# Side chains at the interface of a minibinder and a DUF4369 protein

The target is a DUF4369 domain-containing protein from Bacteroidaceae.

Target sequence: MKWNNKLYASLFLAGMMAACSSTPKDAYTLEGKVTNPKLEGRTVYIIDAEKGETRYDSARVTNGIFQFTGKQDEAVVRELLVQENDSDMFPVTLPFVLENGLIKVELGERVYVTNTDLNEEMMNFLMEKDKFLDQDFGKDATAESIRTKFAEFIAQQVMKHGNSVVGKYIFSVYKGKLTEEQQAECSKLVK

Starting binder sequence: MSKFERELYRIAKSPNGLIELIIFLLKIGDEQHREKRKKALREKSLEISKDDPELVKFLENRDF

Predicted starting complex, target first:
Amino acid sequence: MKWNNKLYASLFLAGMMAACSSTPKDAYTLEGKVTNPKLEGRTVYIIDAEKGETRYDSARVTNGIFQFTGKQDEAVVRELLVQENDSDMFPVTLPFVLENGLIKVELGERVYVTNTDLNEEMMNFLMEKDKFLDQDFGKDATAESIRTKFAEFIAQQVMKHGNSVVGKYIFSVYKGKLTEEQQAECSKLVK
Amino acid sequence: MSKFERELYRIAKSPNGLIELIIFLLKIGDEQHREKRKKALREKSLEISKDDPELVKFLENRDF
Repeated sequence: MKWNNKLYASLFLAGMMAACSSTPKDAYTLEGKVTNPKLEGRTVYIIDAEKGETRYDSARVTNGIFQFTGKQDEAVVRELLVQENDSDMFPVTLPFVLENGLIKVELGERVYVTNTDLNEEMMNFLMEKDKFLDQDFGKDATAESIRTKFAEFIAQQVMKHGNSVVGKYIFSVYKGKLTEEQQAECSKLVK
Repeated sequence: MSKFERELYRIAKSPNGLIELIIFLLKIGDEQHREKRKKALREKSLEISKDDPELVKFLENRDF
């Protein structure tokens, strides 16, 4: 069956989009999809990992879905955290930019965040980091040579992102792995 | 057994385990930079690597 009446479908979808845009710019909705069955019924937390893992909000995974709503005056990096069980010391985590608007998250075989410009920026960093760490470092690689290359990768990421909330996050998290010279350069870029 | 524990066991049996361990720790450390998670990661990594002296030496000489 083919749908050749794009005008009729567009008018219906535009009406649905207007209703769905009831998430105003002065509030956020984070919509989560979960395909990992071990997470069903678990509680997902929004945390600040840099402030003693302060838990700002929680939502239960029900039928593969979780949701957060609220207001965020300034965009800030937070983390999602969910344990597969109460003794799980290595929970699923995902850094994201908490900001007003609609944020979309998937927690399954892949873990990612999208649907806002800042979260696309964060996800690009996370994907580039995964790609960097998945490369073939060669037969002669050492722990030291890999750490040096990782520091160079991080410094380049800070230069790329500049003083955005993502660039500030990258510098804040990875600062201790940079040389003194790299820290001085990156510090100027993130303010 | 969790996904991360399965990966640690694989790394401990790999002929390239030292390099794979540093890469794994770089992946994990940036998402779990809290002191509690770092300690748990170190302790589990030592437990899994106990039969590989090179990995044990690496982990004992490192602060995550």

All structures and binding effects described here are predicted by computation, and none has been measured.

## Binder helix 2 and the adjoining loop

The first candidate carries I22Y in binder helix 2 and ranks far lower than the starting design, which remains the baseline. The isoleucine rests against target A143, I146 and R147. With tyrosine, the binder cannot be placed reliably on the target, suggesting that there is too little room for an aromatic ring.

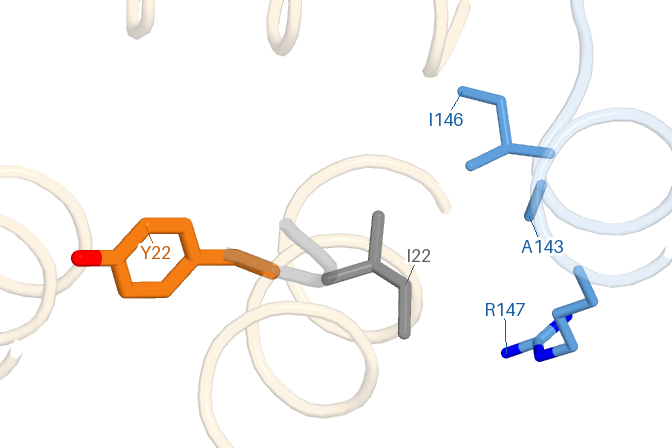
I22Y beside target A143, I146 and R147, with the old side chain gray, the new one orange and target residues blue. The close-ups each come from a single predicted structure, whose polar contacts are dashed; the discussion ignores those that don't recur across predictions.

G29H, further along the helix, improves predicted binding and becomes the baseline. Glycine has no lasting contact, whereas histidine hydrogen bonds to the backbone of target V173 and lies against target Y174 and K177. Filling this space probably helps, although nearby contacts also rearrange.

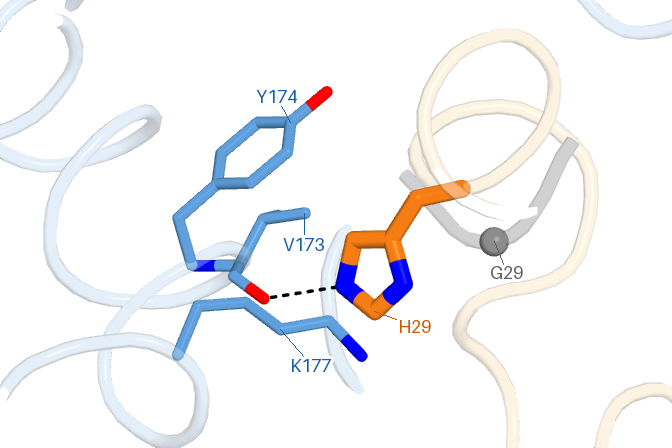
G29H with target V173, Y174 and K177.

In the following loop, Q32K ranks lower. Glutamine only grazes target F90 and P91, while lysine meets target A49. The binder moves, and its H29 loses the bond to target V173, which may cost more than the new contact provides.

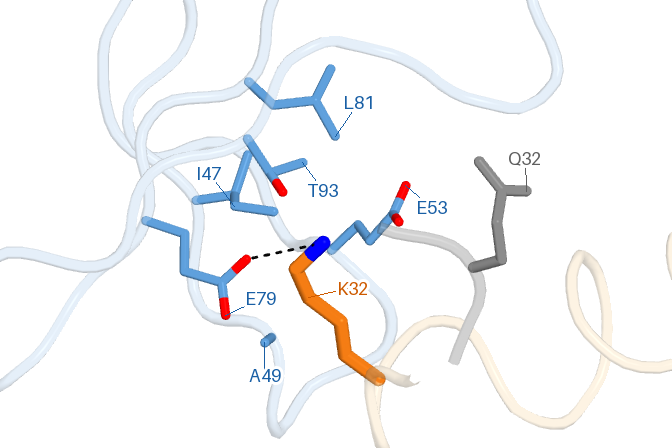
Q32K near target A49, E53 and E79, with the old binder superimposed on the new pose.

Combining K27Q and D63N greatly reduces predicted binding and leaves no dependable model of the complex. In the baseline, binder K27 lies against target L133 and forms a salt bridge with target D134, whereas binder D63 only brushes target K177. The lost salt bridge is a plausible cause, but neither mutation is tested alone.

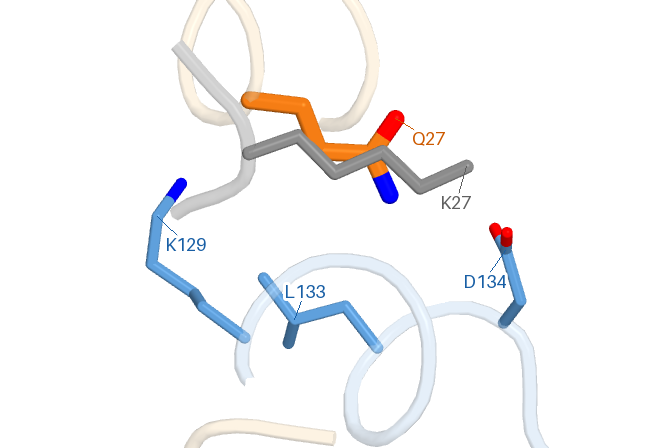
K27Q with target K129, L133 and D134, the variant superimposed on the earlier pose.

The candidate with R34T and D52N ranks far higher, and both mutations join the baseline. Arginine 34 reaches target I47, D48, A49 and E79. The shorter threonine stays against target A49 and hydrogen bonds to target E53, while binder E31 and Q32 gain hydrogen bonds to target T93 and P91. Binder position 52 has no persistent contact in either form, so a better-seated loop is the likelier explanation, though the two effects are not separated.

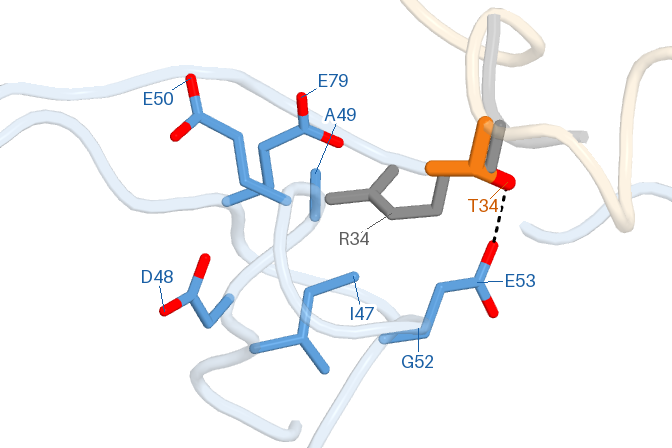
R34T among target I47, D48, A49, E53 and E79.

## The surrounding helices and the binder's tail

L41I, in helix 3, sharply reduces predicted binding. Both isomers touch target F90, so the local contact does not explain the result. Binder L18, I22 and L26 each lose a contact, hinting that a branch nearer the backbone disturbs how helix 2 sits.

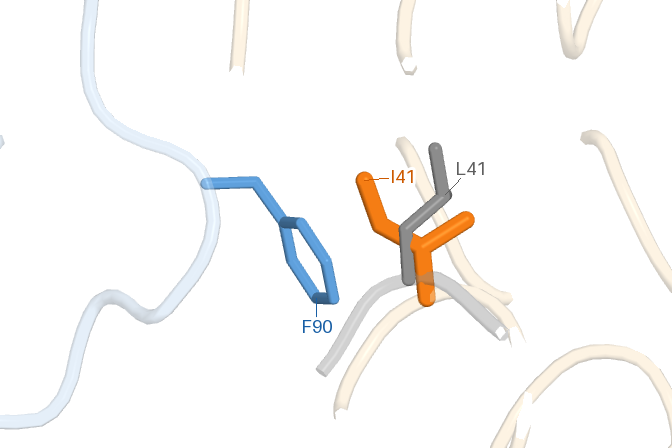
L41I beside target F90.

Together, K3E in helix 1 and G17A in helix 2 rank lower than the baseline. Glutamate picks up a contact with target M1 that lysine lacks, and neither glycine nor alanine engages the target consistently. These contacts leave the decline unexplained.

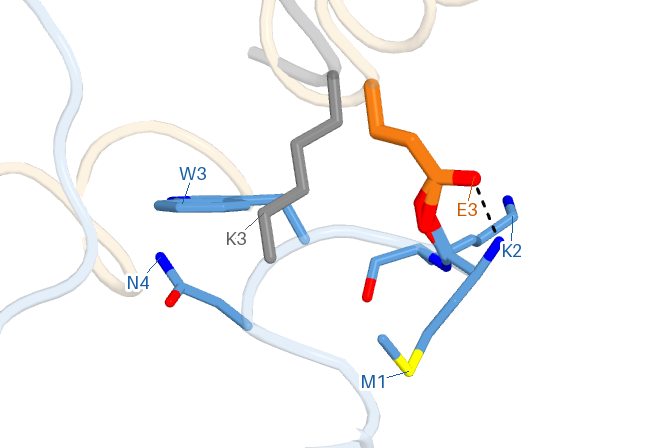
K3E near target M1, K2, W3 and N4.

With D63I in the tail, predicted binding is greatly reduced. Aspartate skims target R147, and isoleucine finds no regular partner. The binder repositions, and its H29 loses contact with target V173 and K177. A polar residue may suit this position better, even though it has little direct contact.

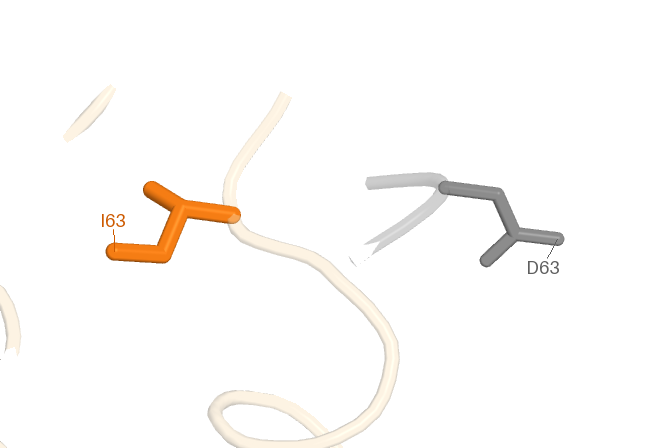
D63I, with the old binder superimposed on the new pose and no target residue near enough to draw.

Back in helix 3, R37V ranks far lower. Arginine forms a salt bridge with target E53, lies along target P91 and hydrogen bonds to the backbone of target M89. Valine, short and nonpolar, retains only a glancing contact with M89, and the binder settles differently. The position appears to need both reach and polar groups.

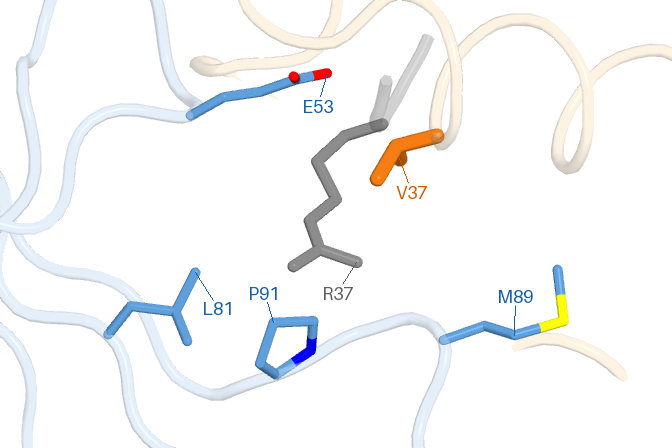
R37V with target E53, L81, M89 and P91.

## The target surfaces around F150 and E53

L26V, in helix 2, greatly reduces predicted binding. Leucine spans target L133, F150 and K177, but valine reaches only F150. The binder shifts, and its L18, I22 and I23 lose contacts with target A143, R147 and I146, respectively. Valine is probably too short to fill this largely hydrophobic site.

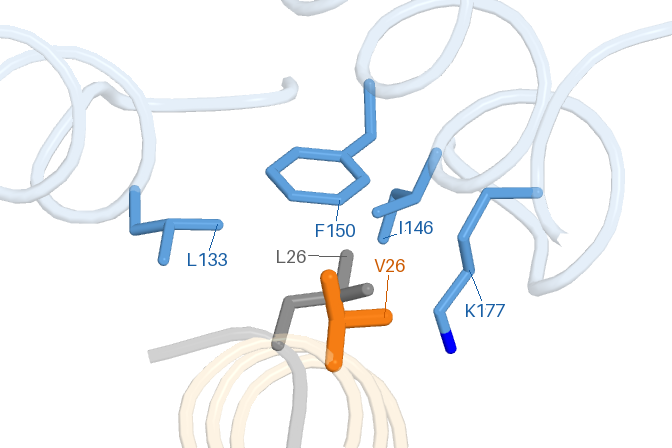
L26V with target L133, I146, F150 and K177.

The R37N candidate ranks lower. Asparagine hydrogen bonds to target E53 but gives up arginine's salt bridge and its contacts with target M89 and P91. Keeping a polar link may explain why the penalty is smaller than with valine.

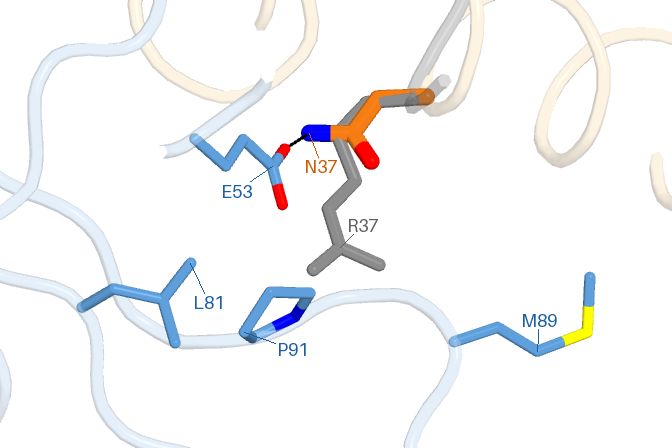
R37N with target E53, L81, M89 and P91.

Pairing L26M with F58Y gives a candidate that ranks far lower. Methionine keeps target L133 and F150 and exchanges target K177 for I146, while either ring at binder position 58 touches target A143. The binder moves and sheds helix 2 contacts also lost with L26V. This resemblance suggests that leucine's shape matters, but F58Y may contribute.

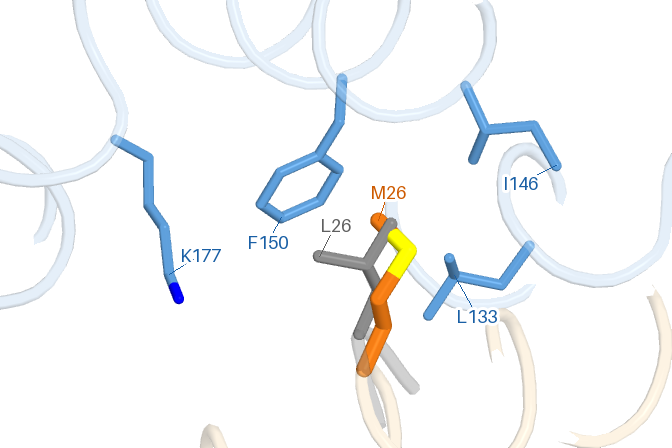
L26M with target L133, I146, F150 and K177.

## The target surfaces around W3, Y174 and F90

F24Y reduces predicted binding. Phenylalanine leans on target W3, a contact that tyrosine does not maintain. The added hydroxyl may be poorly accommodated, since burying a polar group without a partner is costly.

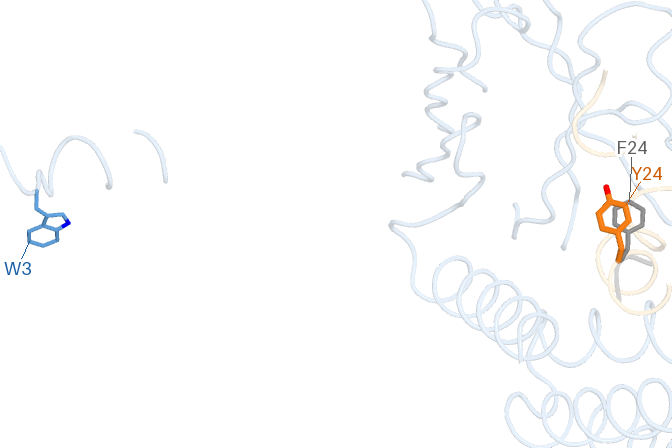
F24Y beside target W3.

A candidate carrying H29Q and K36H ranks lower. Glutamine preserves the bond to the backbone of target V173 and the contact with target Y174, but replaces packing against target K177 with a hydrogen bond. Histidine 36 hydrogen bonds to target E53, which lysine hardly reaches, while binder I22 and A40 lose contacts. The added hydrogen bonds seem not to repay the lost packing, and either mutation could be responsible.

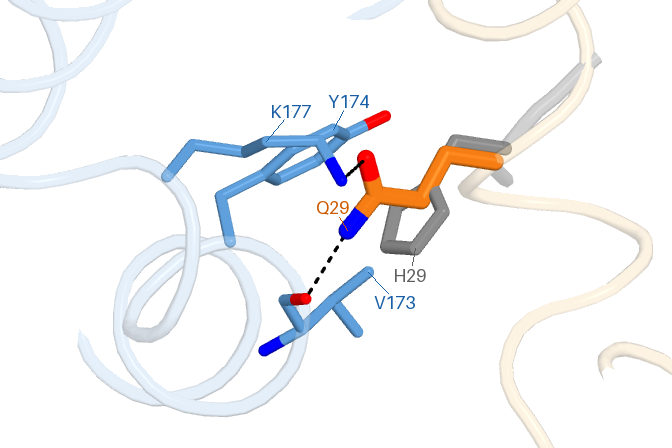
H29Q with target V173, Y174 and K177.

Predicted binding is improved by F4I in helix 1, which is carried into the baseline. Both side chains touch target F90, so an aromatic ring is not required. The only new interaction places binder R6 near the similarly charged target K38, and the contacts therefore do not account for the gain.

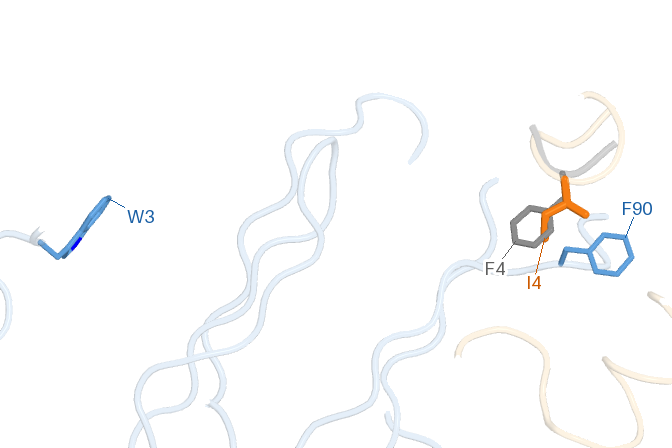
F4I with target W3 and F90.

## The target surface around F137 and I146

I23K leaves predicted binding essentially unchanged, and the baseline keeps isoleucine. Lysine retains the contact with target F137, loses target I146 and hydrogen bonds to the backbone of target L133 and Q135. Its hydrocarbon stem and polar tip plausibly make this an even trade.

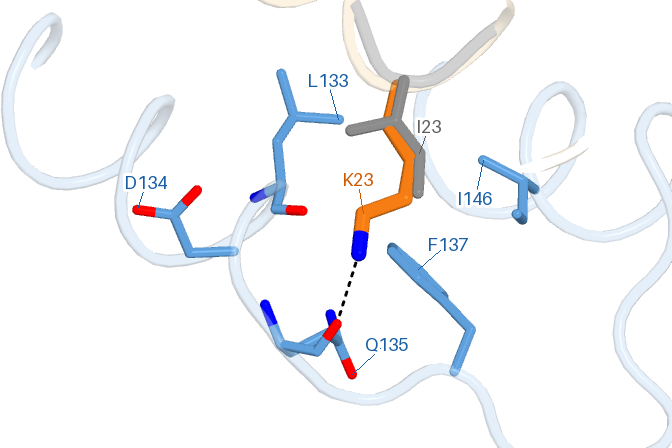
I23K with target L133, Q135, F137 and I146.

I22T ranks about level with the baseline and is not adopted. Threonine still meets target A143 and I146, though no longer R147. It branches like isoleucine, so its tolerance, set against the tyrosine result, suggests that size matters more here than strict hydrophobicity.

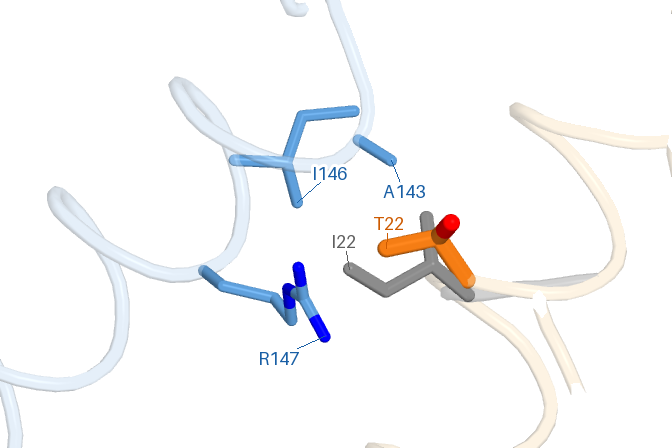
I22T with target A143, I146 and R147.

With I23R, the candidate ranks far lower. Like lysine, arginine keeps target F137, gives up target I146 and bonds to the backbone of target L133 and Q135. Despite some gains elsewhere, binder L18, I19 and H29 lose interactions with target A143, T142 and V173, respectively. The bulkier guanidinium group may fit only at the expense of its neighbours.

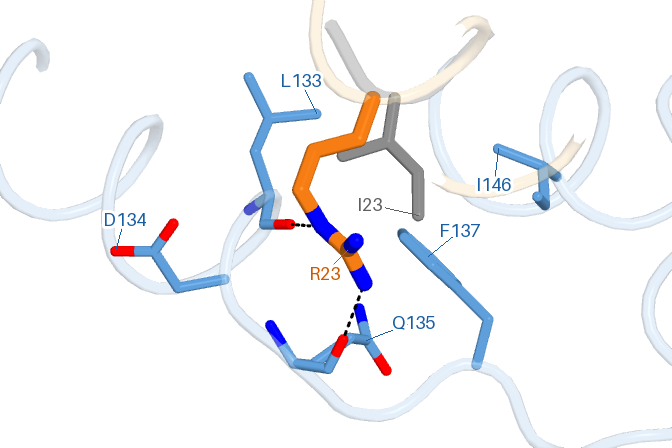
I23R with target L133, Q135, F137 and I146.

## The interface as a whole

The best design carries F4I, G29H, R34T and D52N. It ranks far higher than the start, and its interface is predicted with confidence.

Final binder sequence: MSKIERELYRIAKSPNGLIELIIFLLKIHDEQHTEKRKKALREKSLEISKDNPELVKFLENRDF

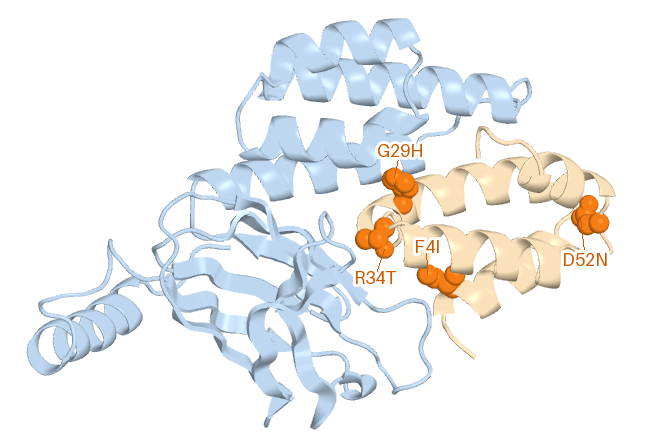
The final complex, with the target pale blue, the binder pale orange and side chains that differ from the start as orange spheres.

The predictions favor a binder whose helix 2 lays a closely fitted hydrophobic face against target L133, F137, A143, I146 and F150. On the binder, this means leucine at 26, a compact isoleucine or threonine at 22, and isoleucine or lysine at 23. Alongside them, binder K27 and D30 pair with target D134 and K129, and histidine at 29 bonds to the target backbone while resting against target Y174 and K177.

Beyond that helix, the favored binder keeps Q32 and presents T34, tested only together with N52, and the long, positive R37 to target E53. Binder I4 and L41 supply nonpolar surface around target F90.

The predictions argue against a bulky ring at binder position 22, arginine at 23, tyrosine at 24, lysine at 32, shorter side chains at 26 or 37, and isoleucine at 41 or 63. Even conservative mutations can be costly here, and a new local contact should be weighed against what the rest of the interface gives up.